Q: How can a small protein grip a surface where oily side chains lie among lysines and arginines? The target is the protein component of ribonuclease P from a Burkholderiales bacterium.

Target sequence: MTAGAMSSRKAVLKKAADFQRVMSQGRRKQGRWLVLSATGGTSEGARLGLVVAKRLAKRAVDRNTIKRILRESFRRVATDLAAVDVVMRLRQPWPEEARADLAVEARRLLGEIK

Starting minibinder: SEEEEALLAFLIFILELIKTGKIDPEKFGVNVKDISELIGKKNPKSSSFFNKLLKKYSEKKLIKLFKKIIKAAESEEPIDDLEDIVEEFI

A: It has to cover nonpolar groups while accommodating charges. Initially, binder helix 1 lies against target A16, F19, Q20 and M23, while acidic helix 5 faces target K54, R55, K67 and R89. All structures and binding outcomes here are computed, not measured.

Q: Each step changes the template, the best design so far. Do E4K and S46E weaken or strengthen binding?

A: Neither; predicted binding is about steady, so the template stays. Binder position 4 has no lasting target contact with either charge, and position 46, in helix 3, only grazes target Q20 before and after.

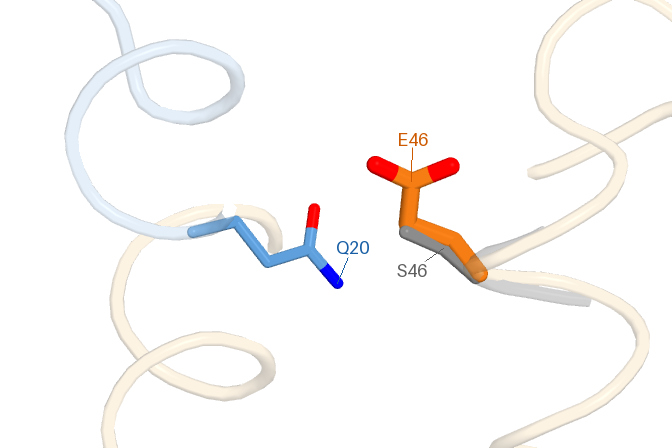
S46E near target Q20, with the old binder overlaid on the new pose; close-ups show old side chains gray, new ones orange and target residues blue. The close-ups each come from a single predicted structure, whose polar contacts are dashed; the text goes by what most predictions agree on, which may be fewer bonds.

Q: Do K19N, I79F and E83D damage the interface?

A: No, binding likely benefits, and all three enter the template. In helix 5, F79 keeps target F19 and trades V51 for A16. The shorter D83 retains salt bridges to target R55 and R89 and adds a backbone hydrogen bond with R55. Binder position 19 stays clear of the target. Aromatic packing and a better-placed acid may both help, but neither is isolated.

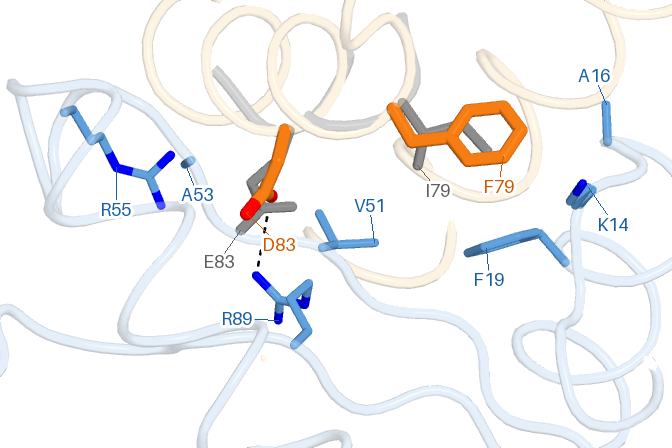
E83D and I79F with target A16, F19, V51, R55 and R89.

Q: Do E5K, E16G and D83N reduce the binder's hold?

A: Yes, the predicted hold falls sharply, with no reliable pose. Binder E5 and D83 paired with target arginines, and E16 touched target A16. Reversing one charge, neutralizing another and putting flexible glycine in a helix could each contribute.

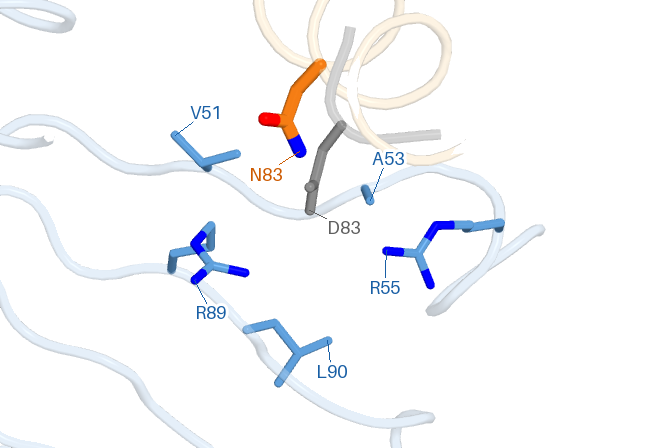
D83N with target V51, A53, R55 and R89.

Q: Does S46E alone weaken or strengthen binding?

A: It strengthens predicted binding and is kept. The longer glutamate hydrogen-bonds to target Q20, which serine only brushed, and binder L15 gains contact with target A16. This swap formed no such bond alongside E4K on the earlier template, so its value seems to depend on context.

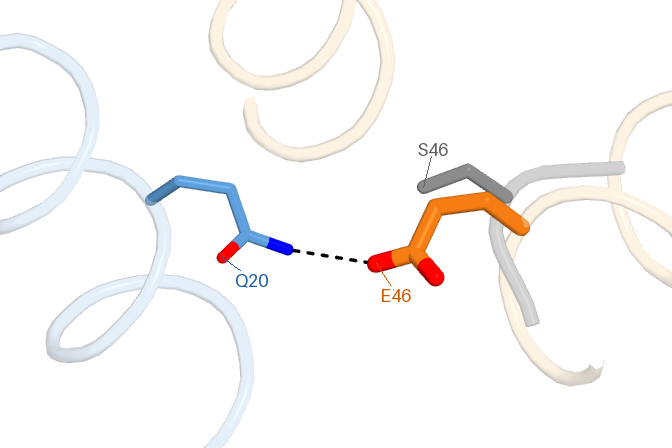
S46E beside target Q20.

Q: Do L8D and I12V harm the interface?

A: Yes, binding likely suffers greatly, and the pose becomes uncertain. In helix 1, L8 covered target M23, and I12 covered A16, F19 and Q20. A charge and a smaller side chain probably suit this largely oily patch poorly.

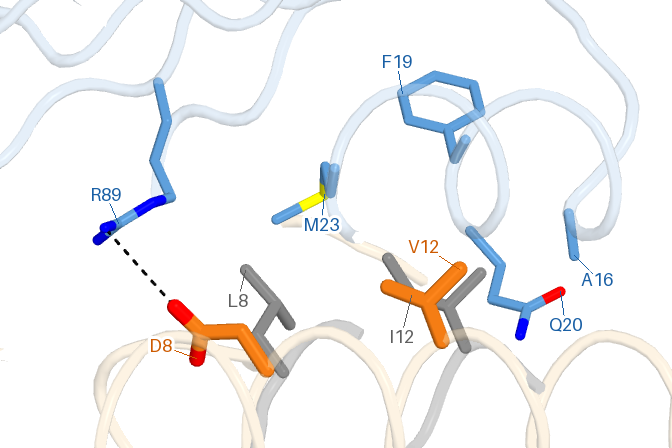
I12V and L8D facing target A16, F19, Q20 and M23.

Q: Do E4D, E5I and D80W loosen the hold?

A: Yes, the modelled hold is far weaker, without a dependable pose. In this template, binder E4 and E5 both pair with target R89, while D80 pairs with K67 and hydrogen-bonds to the V52 backbone. Losing salt bridges or adding tryptophan's bulk could be responsible.

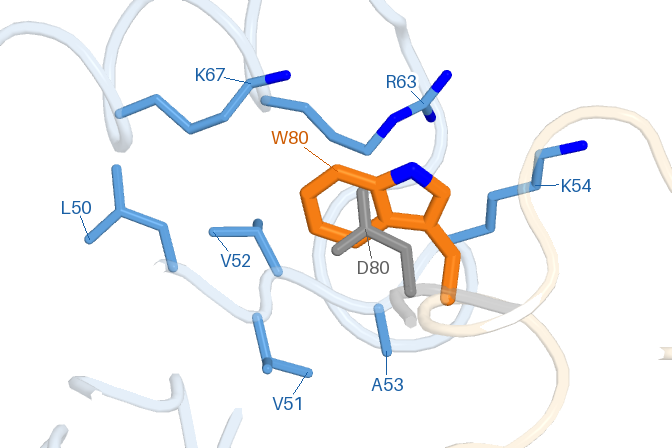
D80W near target V52 and K67.

Q: Do E5Y and E87G weaken or strengthen binding?

A: They strengthen it in the prediction, and both carry forward. Binder Y5 gives up the salt bridge to target R89 but lies against M23 and R28, hydrogen-bonding to S37 and the M23 backbone. Binder E2 now pairs with target R28. G87 loses glutamate's bridge to target R55, so tyrosine seems the likelier contributor, though the swaps come together.

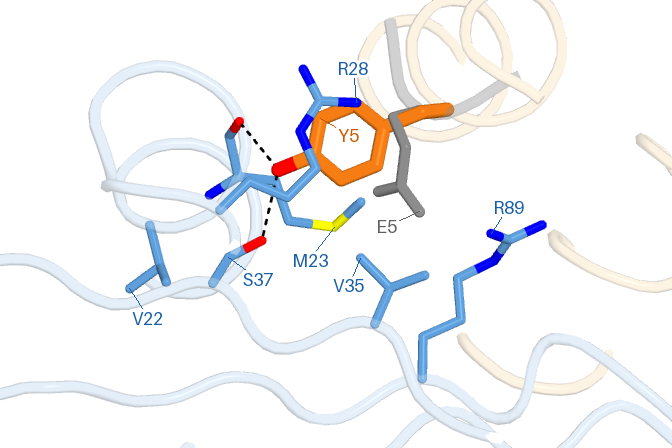
E5Y with target M23, R28, S37 and R89.

Q: Does A9I damage the interface?

A: No, it likely benefits binding and joins the template. Alanine scarcely reached target Q20 and M23; isoleucine rests against M23 and S24. Binder I12 also gains M23, although Y5 loses its bond to that residue's backbone. Fuller coverage of the methionine plausibly explains the gain.

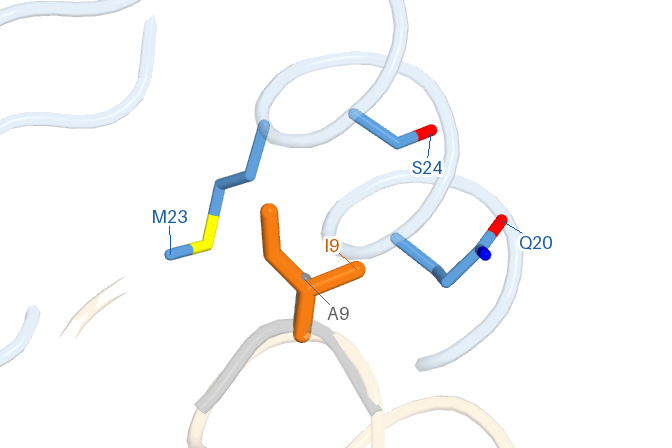
A9I beside target Q20, M23 and S24.

Q: Do Y5N, I9L and E16L reduce the hold?

A: Yes, the predicted hold is much reduced. Binder N5 hydrogen-bonds to target R89 but loses tyrosine's contacts with M23, V35 and S37. Both new leucines reach target Q20, yet binder I12 loses target F19 and M23, and F79 loses K14. The added contacts apparently cannot replace the lost packing.

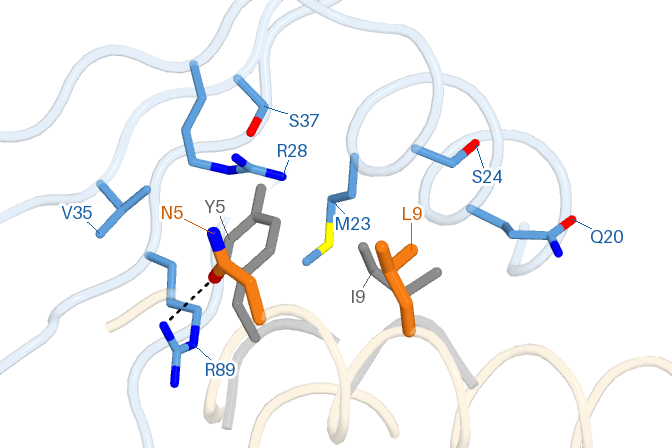
Y5N and I9L with target Q20, M23, R28, S37 and R89.

Q: Does E2V weaken or strengthen binding?

A: It greatly weakens predicted binding, leaving no trustworthy pose. Binder E2, at the start of helix 1, paired with target R28. Valine offers that arginine neither charge nor a side-chain hydrogen bond.

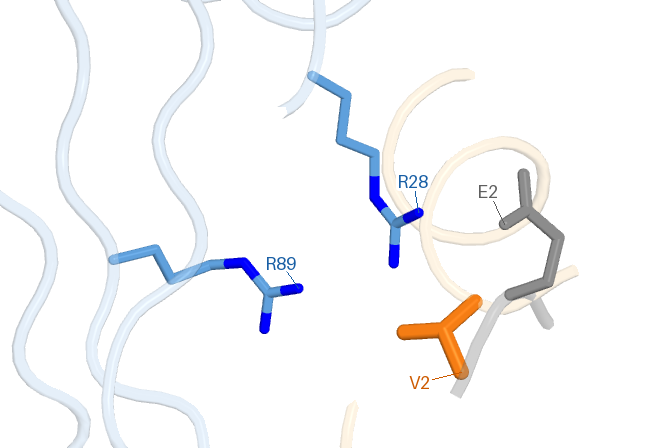
E2V near target R28 and R89.

Q: Does the larger swap E2W hurt the interface?

A: Yes, binding likely suffers badly, again with an unresolved pose. Tryptophan can stack against arginine, but here it apparently cannot replace a polar partner for target R28.

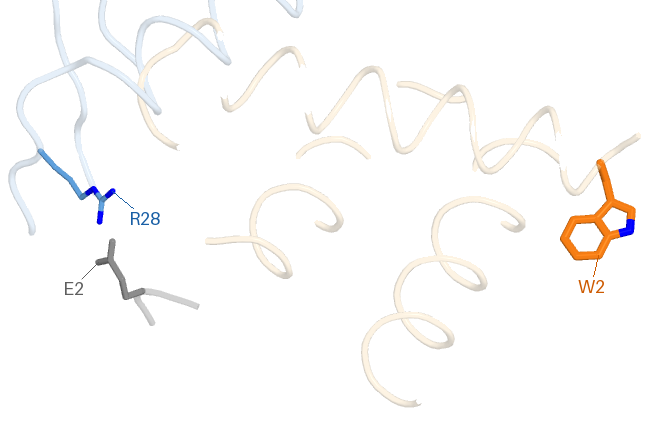
E2W near target R28, with the variant overlaid on the template's pose.

Q: Does E4I lessen the hold?

A: Yes, the computed hold drops steeply, and no clear pose emerges. Binder E4 now only skims target R55 and R89, and lysine was tolerated here earlier. The contacts do not explain this result.

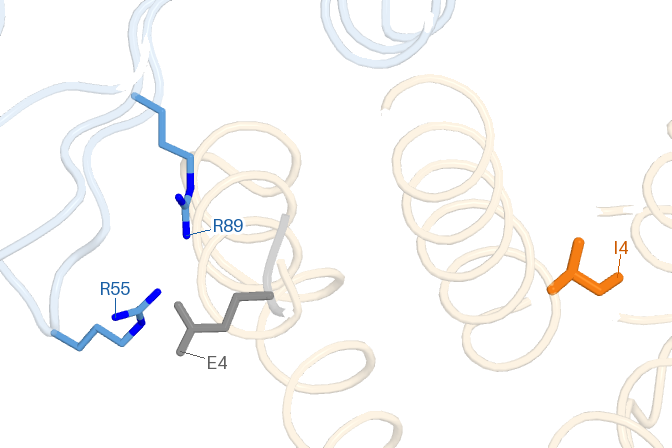
E4I near target R55 and R89, with the variant overlaid on the template's pose.

Q: Does D83Q weaken or strengthen binding?

A: It weakens predicted binding severely, with no convincing pose. Binder D83 sat against target V51 and A53 while bridging R55 and R89. Glutamine resembles the original glutamate without its charge, and the variant carrying asparagine also fared poorly, suggesting that this position needs an acid.

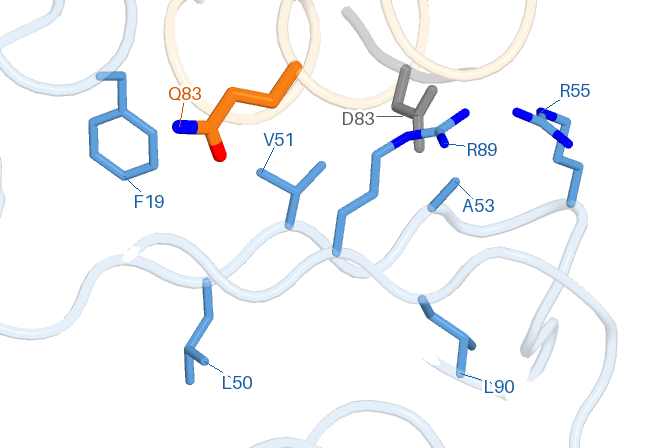
D83Q among target V51, A53, R55 and R89, with the variant overlaid on the template's pose.

Q: Do Y5R and K64N damage the interface?

A: Yes, binding likely suffers heavily. Binder R5 merely brushes target S24, abandoning tyrosine's contacts, and F79 loses target K14. Position 64, in helix 4, has no lasting contact either way. Losing the ring and bringing positive charge near target R28 are plausible causes, though K64N cannot be excluded.

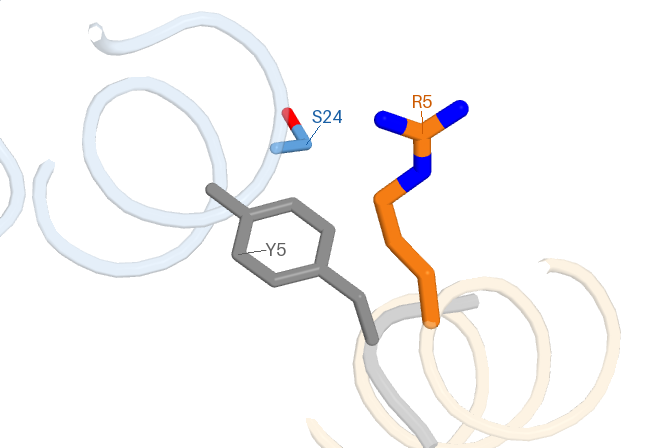
Y5R near target S24, with the old binder overlaid on the new pose.

Q: Does D84Y reduce the hold?

A: Yes, the expected hold is far poorer, and the pose is in doubt. Binder D84 nestled against target A53 and K54 and hydrogen-bonded to the backbone of K54 and R55. A bulky ring probably cannot reproduce that close polar fit.

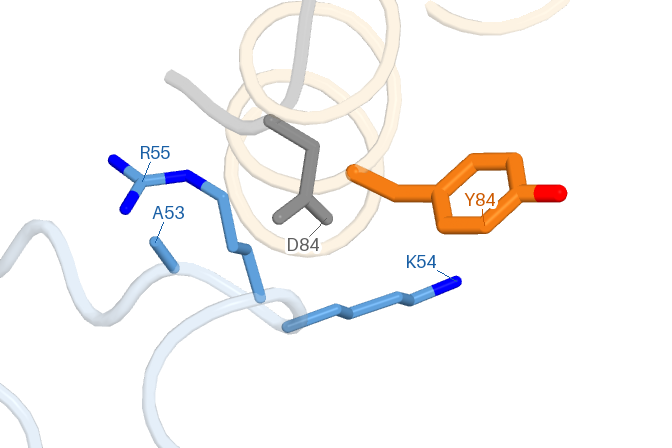
D84Y beside target A53, K54 and R55.

Q: Do E2N, Y5F and D81E weaken or strengthen binding?

A: Neither; predicted binding is roughly level, and the template is unchanged. Binder N2 hydrogen-bonds to target R28, suggesting that polarity can suffice there. F5 keeps target M23 and R28 while losing V35 and S37, so the ring may matter more than the hydroxyl. E81 preserves the salt bridge to target K54.

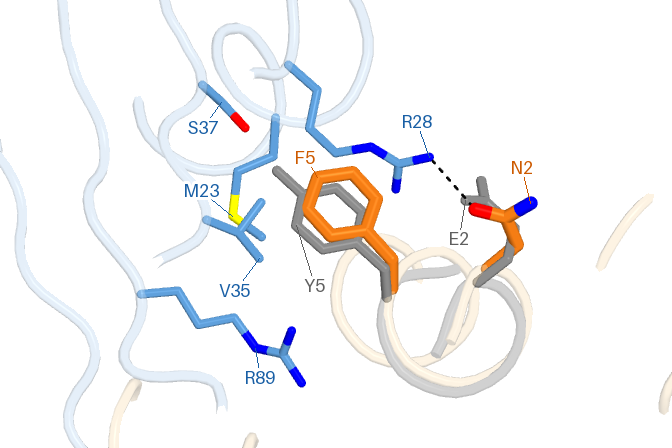
Y5F and E2N with target M23, R28, V35 and S37.

Q: Do F79V and D81N harm the interface?

A: Yes, binding likely suffers greatly, with no settled pose. Binder F79 covered target K14, A16 and F19, and D81 paired with K54. Reduced packing, lost charge or both could be responsible.

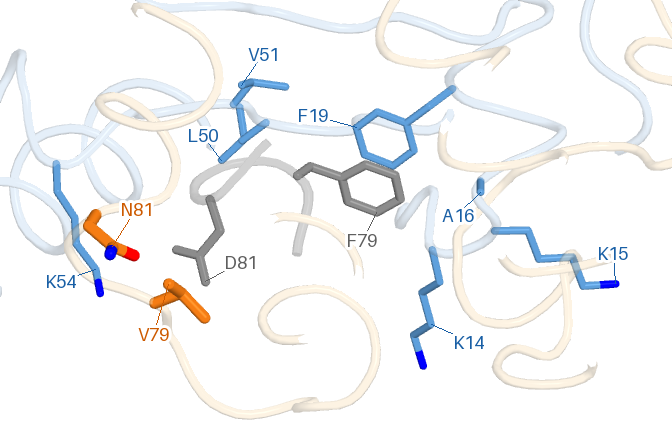
F79V and D81N near target K14, A16, F19 and K54, with the variant overlaid on the template's pose.

Q: Which design is best overall?

A: The template made by A9I, which also carries E5Y, K19N, S46E, I79F, E83D and E87G. Its predicted binding is far better than the starting design's, with a confidently modelled interface.

Final sequence: SEEEYALLIFLIFILELINTGKIDPEKFGVNVKDISELIGKKNPKESSFFNKLLKKYSEKKLIKLFKKIIKAAESEEPFDDLDDIVGEFI

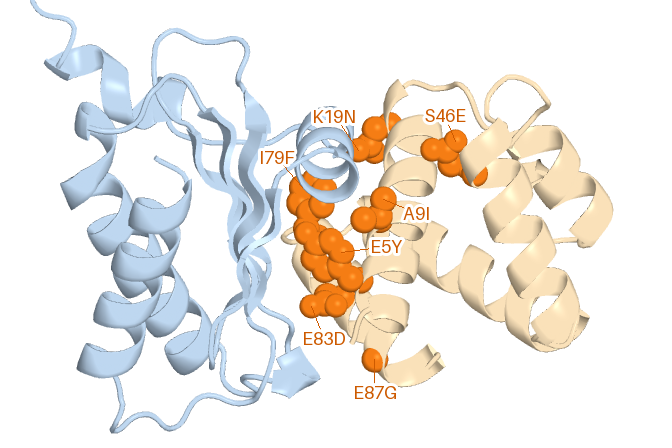
The final complex, with the target pale blue, the binder pale orange and side chains that differ from the start as orange spheres.

Q: What does this target want from a binder?

A: The predictions favor nonpolar packing beside well-placed acids. On helix 1, that means an aromatic ring at 5 and substantial aliphatic side chains at 8, 9 and 12 around target M23 and F19, plus a polar partner at 2 for target R28. Binder F79 extends the packing, and E46 can reach target Q20.

On helix 5, they favor acids at 80, 81 and 83 for target K67, K54, R55 and R89, and compact aspartate at 84 against the target's backbone. They disfavor hydrophobic swaps at 2, isoleucine at 4, a neutral amide at 83 and tyrosine at 84. Shrinking or charging the nonpolar core and removing the acids at 80 or 81 also look unfavorable, though that evidence comes only from combined swaps.